# Minibinder design against a Helicobacter integrase arm-type DNA-binding domain

The target is a Helicobacter protein containing an integrase arm-type DNA-binding domain, and the sequence used here may cover just one domain of it.

Target sequence: MGRVARKLLIDKDIRASEPREVTYRVVVGNPSELYLFVYPSGNKSFFIRKNDKFHKVGRFRQAIYNVADARKDANAMLRIIETGG

Starting minibinder, 63 residues: QSVDEEIETVLIENFSEAEVDRLARLRRRALKGFSKEQKRAILEALSPEQLKAFIEEAARAAQ

Modelled complex:
Amino acid sequence: MGRVARKLLIDKDIRASEPREVTYRVVVGNPSELYLFVYPSGNKSFFIRKNDKFHKVGRFRQAIYNVADARKDANAMLRIIETGG
Amino acid sequence: QSVDEEIETVLIENFSEAEVDRLARLRRRALKGFSKEQKRAILEALSPEQLKAFIEEAARAAQ
């Protein structure tokens, strides 16, 4: 178990996530609270799950806002939420 | 950004994880056949709680 079982997703994985008839989500990882929502349109947005709710991080935009950007922002958001924000 | 995504984002951010899945299914049925303009009007006029209630009622009526 030296690697994340559902693996840490990279930009390639985000791009490969195909839309379905109903919005779905997958774990991105690092942080473990980071999810990708895939809309039927094919648009994709990052959310963090904390306290049984989702909080929007940002929309995936190839070459503009990628998974590394989302990880950075997710960690910042989690710190705010955890400190009583 | 489609109006459908904007509506769903309101639901995703305002309700519990368990409700998000249910509302995603109900929304698709509830708003089938609504125009973009009608969906925009609903999004602009209703609070998140009113939007949920509207979706639940419309989905029930569409069964």

The site lies mostly on the target's strands. It combines the aromatic residues F37, Y39, F47 and F54 with basic ones, including R25, R49 and K56, and the small polar T23, S41 and N43. The binder meets it with helices 1 and 2.

All structures and binding outcomes described here come from a predictive model, not from measurement. Each variant is built on the best design so far, the incumbent, and compared with it.

## 1. E5Y

Binder E5, in helix 1, rests against target Y39 and N43 and hydrogen-bonds to S41 and N43. With tyrosine in its place, predicted affinity falls. Y5 keeps the packing but bonds to target S45 and K56 instead, and binder E13 loses its hydrogen bond to the K56 backbone. The new bonds probably fail to make up for the old ones.

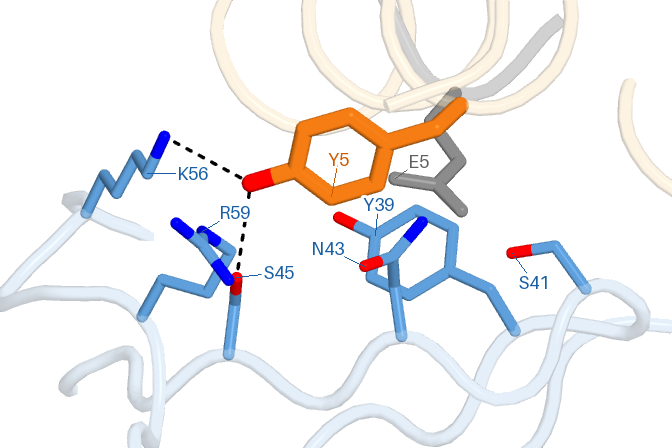
E5Y beside target Y39, S41, N43, S45 and K56, with the old side chain in gray, the new one in orange and target residues in blue. These views use one predicted model apiece and draw its polar contacts as dashes; only those that persist from model to model count as bonds in the text.

## 2. E5K and R25K

Lysine replaces both binder E5, the partner of target S41 and N43, and binder R25, which grazes target V22 from helix 2. The variant underperforms in silico by a wide margin. K5 loses both hydrogen bonds and sits near target K56, binder E13 loses its bond to that residue, and K25 has no stable contact. Repulsion between K5 and K56 is a plausible cause, though neither substitution is tested alone.

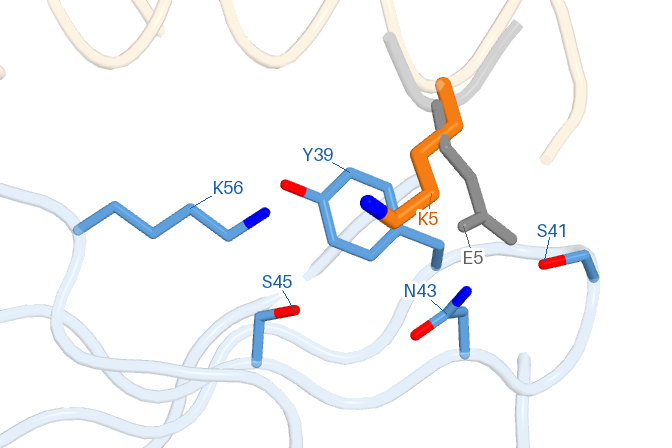
E5K with target Y39, S41, N43 and K56.

## 3. I12M

Methionine replaces binder I12, which sits in helix 1 among target F37, Y39, F47 and F54. Predicted affinity decreases. M12 keeps the phenylalanines and adds a backbone hydrogen bond with F54, but it leaves Y39, and binder T9 loses its bond to that tyrosine. A flexible, unbranched chain may fit this aromatic patch less snugly.

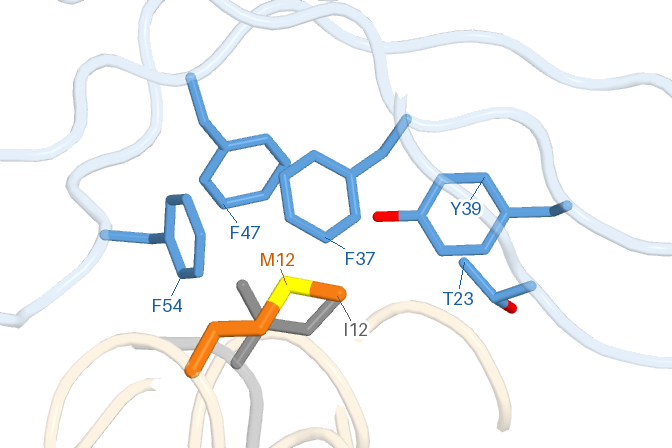
I12M among target F37, Y39, F47 and F54.

## 4. E13K

This substitution reverses the charge of binder E13, the helix 1 residue that hydrogen-bonds to the backbone of target K56. The variant underperforms in silico. K13 only brushes target F47 and F54. Lysine's side chain cannot accept a hydrogen bond from a backbone amide, and its charge probably suits this basic surface poorly.

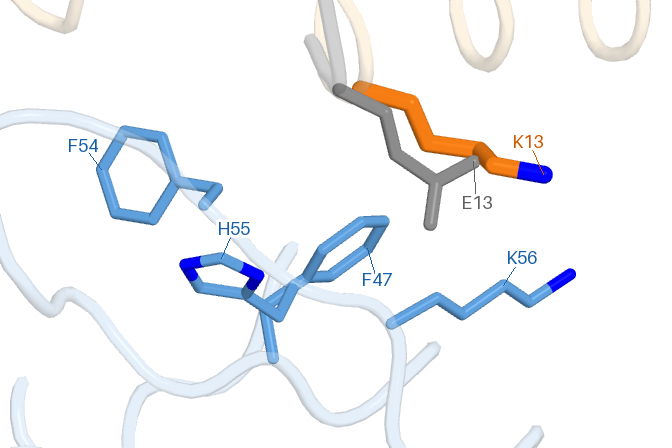
E13K near target F47, F54, H55 and K56.

## 5. E13W and E17Y

Two binder glutamates become aromatic. E13 bonds to the target K56 backbone, while E17, in helix 2, forms salt bridges with target R25 and R49, lies against F54 and shares a backbone hydrogen bond with D52. Predicted affinity falls steeply. The binder can no longer be placed reliably, so its new contacts are unknown. Lost charge, added bulk or both could be responsible.

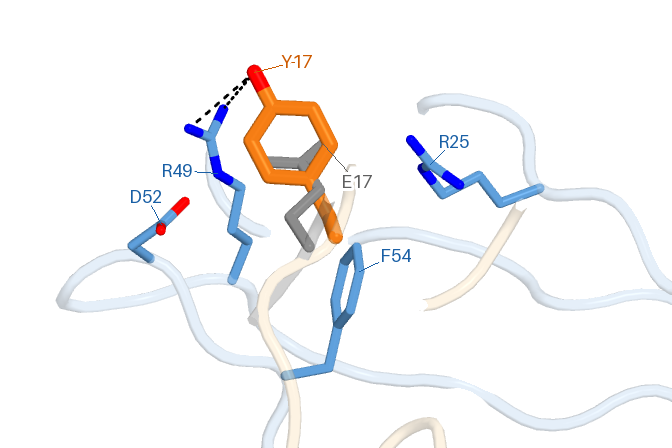
E17Y with target R25, R49, D52 and F54.

## 6. E17Q

Binder E17, which bridges target R25 and R49, becomes glutamine, similar in shape but neutral. The result is a large decrease in predicted affinity. Q17 still lies against both arginines and F54 and hydrogen-bonds to R49, but the salt bridges and the backbone bond with target D52 are gone. Since the packing survives, the negative charge appears to be what matters.

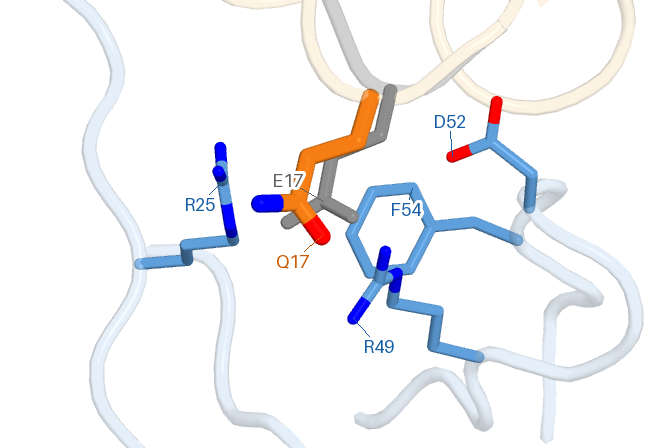
E17Q beside target R25, R49, D52 and F54.

## 7. E5D and A18S

Binder E5, which touches target Y39, S41 and N43, is shortened to aspartate, and A18, a helix 2 residue without a lasting target contact, becomes serine. This variant strongly outperforms the starting design in silico and becomes the incumbent, so both substitutions carry forward.

D5 keeps the bonds to S41 and N43 and the contact with Y39, while S18 stays off the interface. Some packing is lost, between position 5 and N43 and between binder E8 and target T23, so the contacts do not explain the gain. A shorter acid may make the same bonds with less loss of flexibility, but the credit cannot be assigned to either substitution.

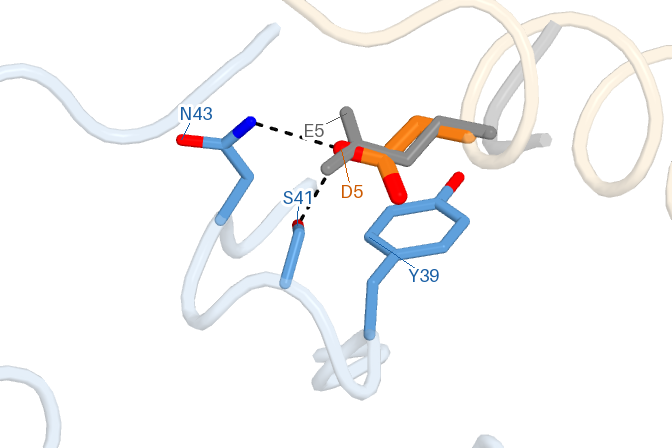
E5D with target Y39, S41 and N43.

## 8. Q1N and I12F

Asparagine replaces the binder's terminal Q1, which skims target N43 and R59, and phenylalanine replaces I12 in the aromatic patch. Predicted affinity is essentially unchanged, and the incumbent stays. N1 makes no stable contact. F12 reaches target T23, F37, Y39 and F47 but leaves F54. Binder T9 gains packing with F47, while binder E8 and R28 lose theirs with target Y39 and E21, respectively. These shifts may roughly cancel.

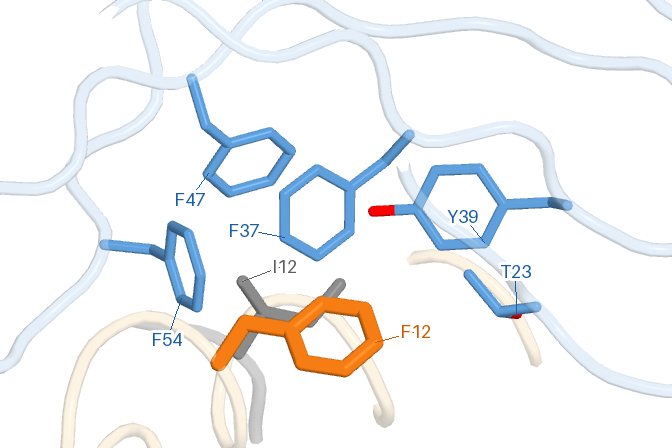
I12F among target T23, F37, Y39, F47 and F54.

## 9. I12D

Aspartate takes the place of binder I12 against target F37, Y39, F47 and F54. Predicted affinity decreases sharply. The binder adopts a different pose, in which D12 touches Y39, forms salt bridges with target K56 and R59, and hydrogen-bonds to S45 and, through its backbone, to S41 and N43. Burying a charge among aromatic rings is costly, which probably drives the move.

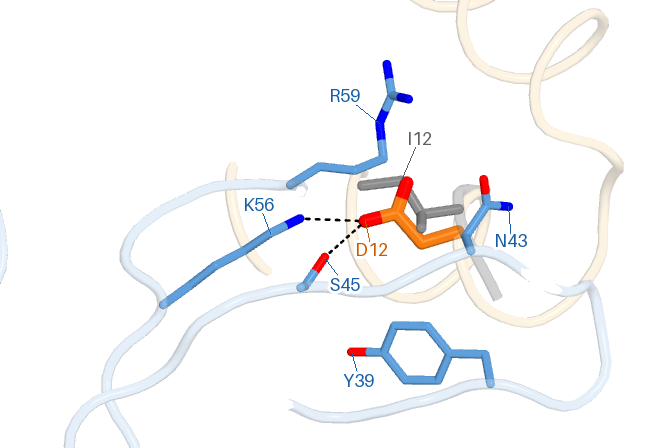
I12D, with the old binder laid onto the new pose, beside target Y39, N43, S45, K56 and R59.

## 10. R28A

Binder R28, in helix 2, leans on target E21 in the incumbent. Trimming it to alanine leaves predicted affinity about level, and the substitution is not kept. A28 has no persistent contact with the target, which suggests that the E21 interaction contributes little.

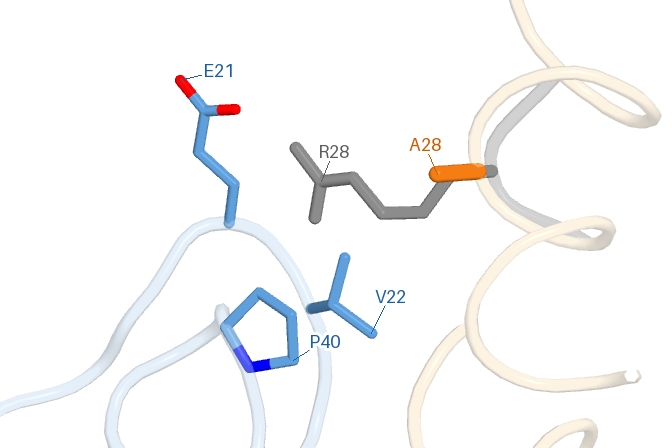
R28A near target E21, V22 and P40.

## 11. T9I and I12M

In helix 1, isoleucine replaces binder T9, which hydrogen-bonds to target Y39, and methionine replaces I12 in the aromatic patch. In silico, the pair greatly underperforms the incumbent. I9 lies against target F47 and K56 with no bond to Y39, and M12 reaches only F37 and F47. I12M was already unfavorable alone in the starting design; removing the threonine hydroxyl may add to the cost.

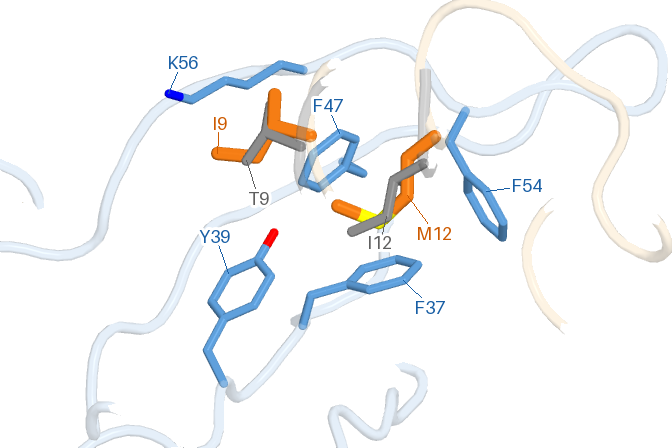
T9I and I12M with target F37, Y39, F47, F54 and K56.

## 12. T9M and A24W

Binder T9, bonded to target Y39, becomes methionine, and A24, a helix 2 residue just within reach of target V22, becomes tryptophan. A large fall in predicted affinity follows. No dependable binding pose emerges, so contacts cannot show why. Loss of the hydroxyl and crowding by either larger side chain are both possible.

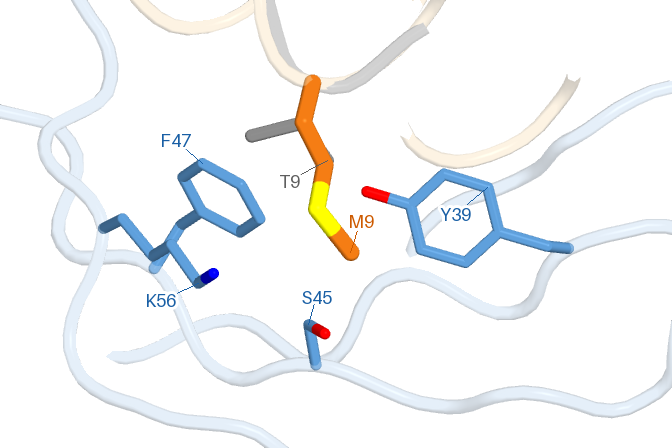
T9M beside target Y39, S45, F47 and K56.

## 13. I12W

Tryptophan replaces binder I12 amid target F37, Y39, F47 and F54. The variant underperforms heavily in silico. W12 touches target T23 and F37 and gives up the rest of the patch. Its double ring is probably too large to settle where isoleucine sits.

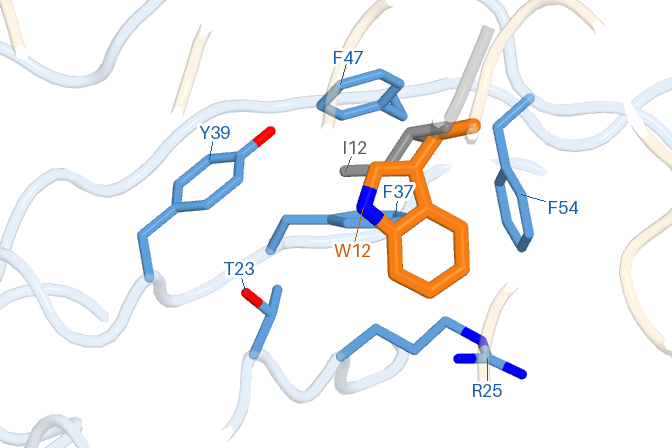
I12W among target T23, F37, Y39, F47 and F54.

## 14. I12V

Binder I12, in the same aromatic patch, becomes valine, which keeps the branching but is one carbon smaller. Predicted affinity falls. V12 retains target F37, F47 and F54 but not Y39, and binder E8 regains its packing with target T23. The smaller side chain likely fills the space less completely.

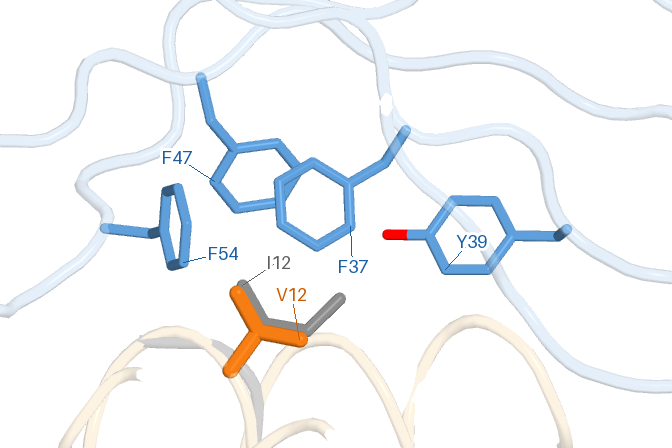
I12V with target F37, Y39, F47 and F54.

## 15. R28K

Lysine replaces binder R28 beside target E21, preserving the positive charge. The variant performs on a par with the incumbent in silico and is not carried forward. K28 forms a salt bridge with E21, but, as with alanine, the change makes little difference. A charge pair at the edge of the site may be largely screened by water.

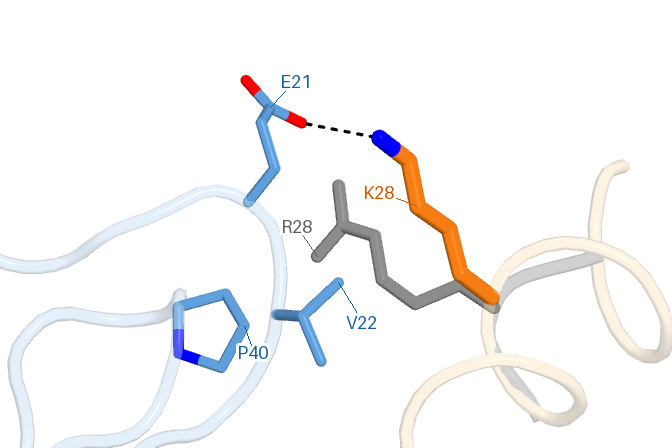
R28K near target E21, V22 and P40.

## 16. E8D

Binder E8, in helix 1, hydrogen-bonds to target T23 and rests on Y39. When it is shortened to aspartate, predicted affinity rises, and this variant becomes the incumbent. D8 keeps both interactions, while binder I12 no longer touches Y39. The contacts offer no clear reason for the gain, though a shorter, less mobile acid may hold the T23 bond more cheaply. The result also suggests that position 12 need not touch Y39.

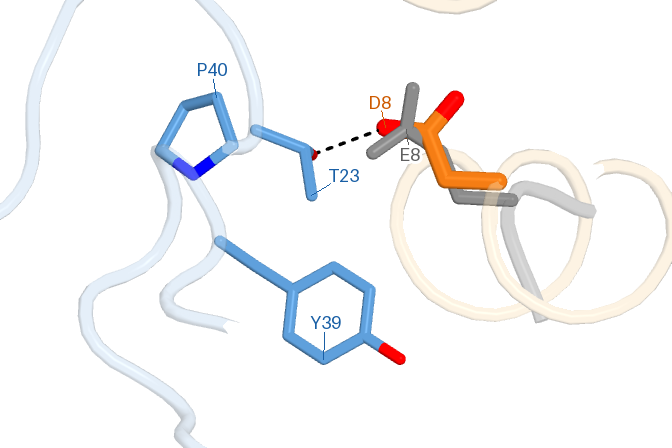
E8D with target T23, Y39 and P40.

## 17. I12F and E13N

Phenylalanine replaces binder I12, now against target F37, F47 and F54, and asparagine replaces E13, which touches F47 and bonds to the target K56 backbone. Predicted affinity decreases greatly. F12 trades F54 for target T23, N13 keeps the backbone bond but leaves F47, and binder V20 picks up F54.

Because I12F was tolerated alongside Q1N, the lost charge or reach at position 13 is a reasonable suspect. The incumbent has changed since then, however, so the cause is not isolated.

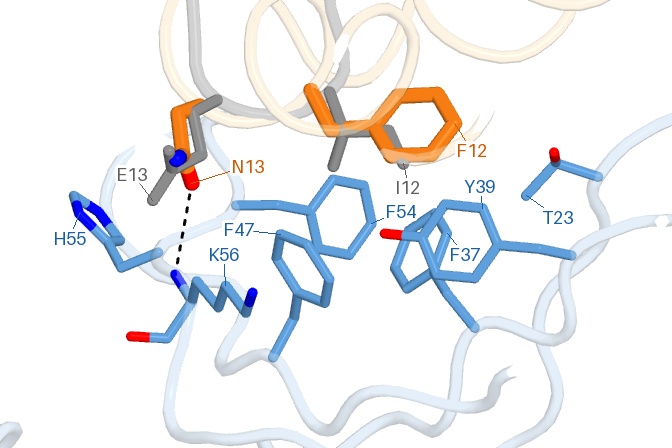
I12F and E13N with target T23, F37, F47, F54 and K56.

## 18. A24V

Binder A24, in glancing contact with target V22 and T23, is enlarged to valine. Predicted affinity holds roughly steady, and the incumbent remains. V24 sits more firmly against both residues, but this extra packing away from the aromatic patch appears to add little.

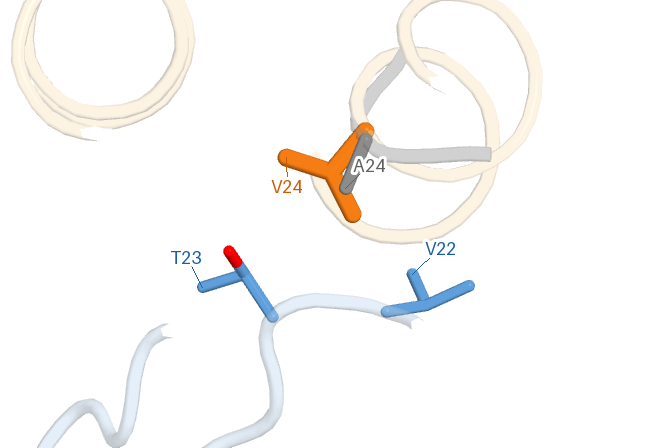
A24V beside target V22 and T23.

## The final design and what the target wants

The best design is variant 16, which carries E5D, E8D and A18S. It far outperforms the starting design in silico, and its interface is predicted with confidence.

Final sequence: QSVDDEIDTVLIENFSESEVDRLARLRRRALKGFSKEQKRAILEALSPEQLKAFIEEAARAAQ

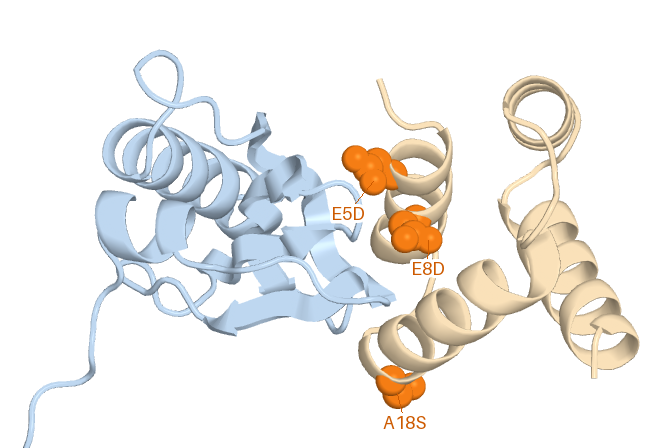
The final complex, with the target in pale blue, the binder in pale orange and the side chains that differ from the start as orange spheres.

The predictions favor a hydrophobic anchor surrounded by acidic and polar side chains. The anchor is binder position 12, where isoleucine fits against target F37, F47 and F54. Valine and methionine do less well, tryptophan and aspartate do far worse, and phenylalanine is tolerated in only one of its two pairings.

Among the acids, the clearest preference is for glutamate at binder position 17, paired with target R25 and R49. Glutamate is also favored at 13, by the target K56 backbone. Aspartate is preferred at binder position 8, bonded to target T23, and probably at 5, bonded to target S41 and N43, although that gain came together with A18S. Binder T9 and D21, which engage target Y39 and R25 respectively, are sensible to keep, but T9 was changed only in pairs and D21 not at all.

Binder position 28 accepts alanine or lysine, and 24 accepts valine, without predicted benefit. The predictions argue against neutralizing or reversing the acids at 5, 13 and 17, replacing them with aromatic rings, or putting a charged or oversized side chain into the aromatic patch.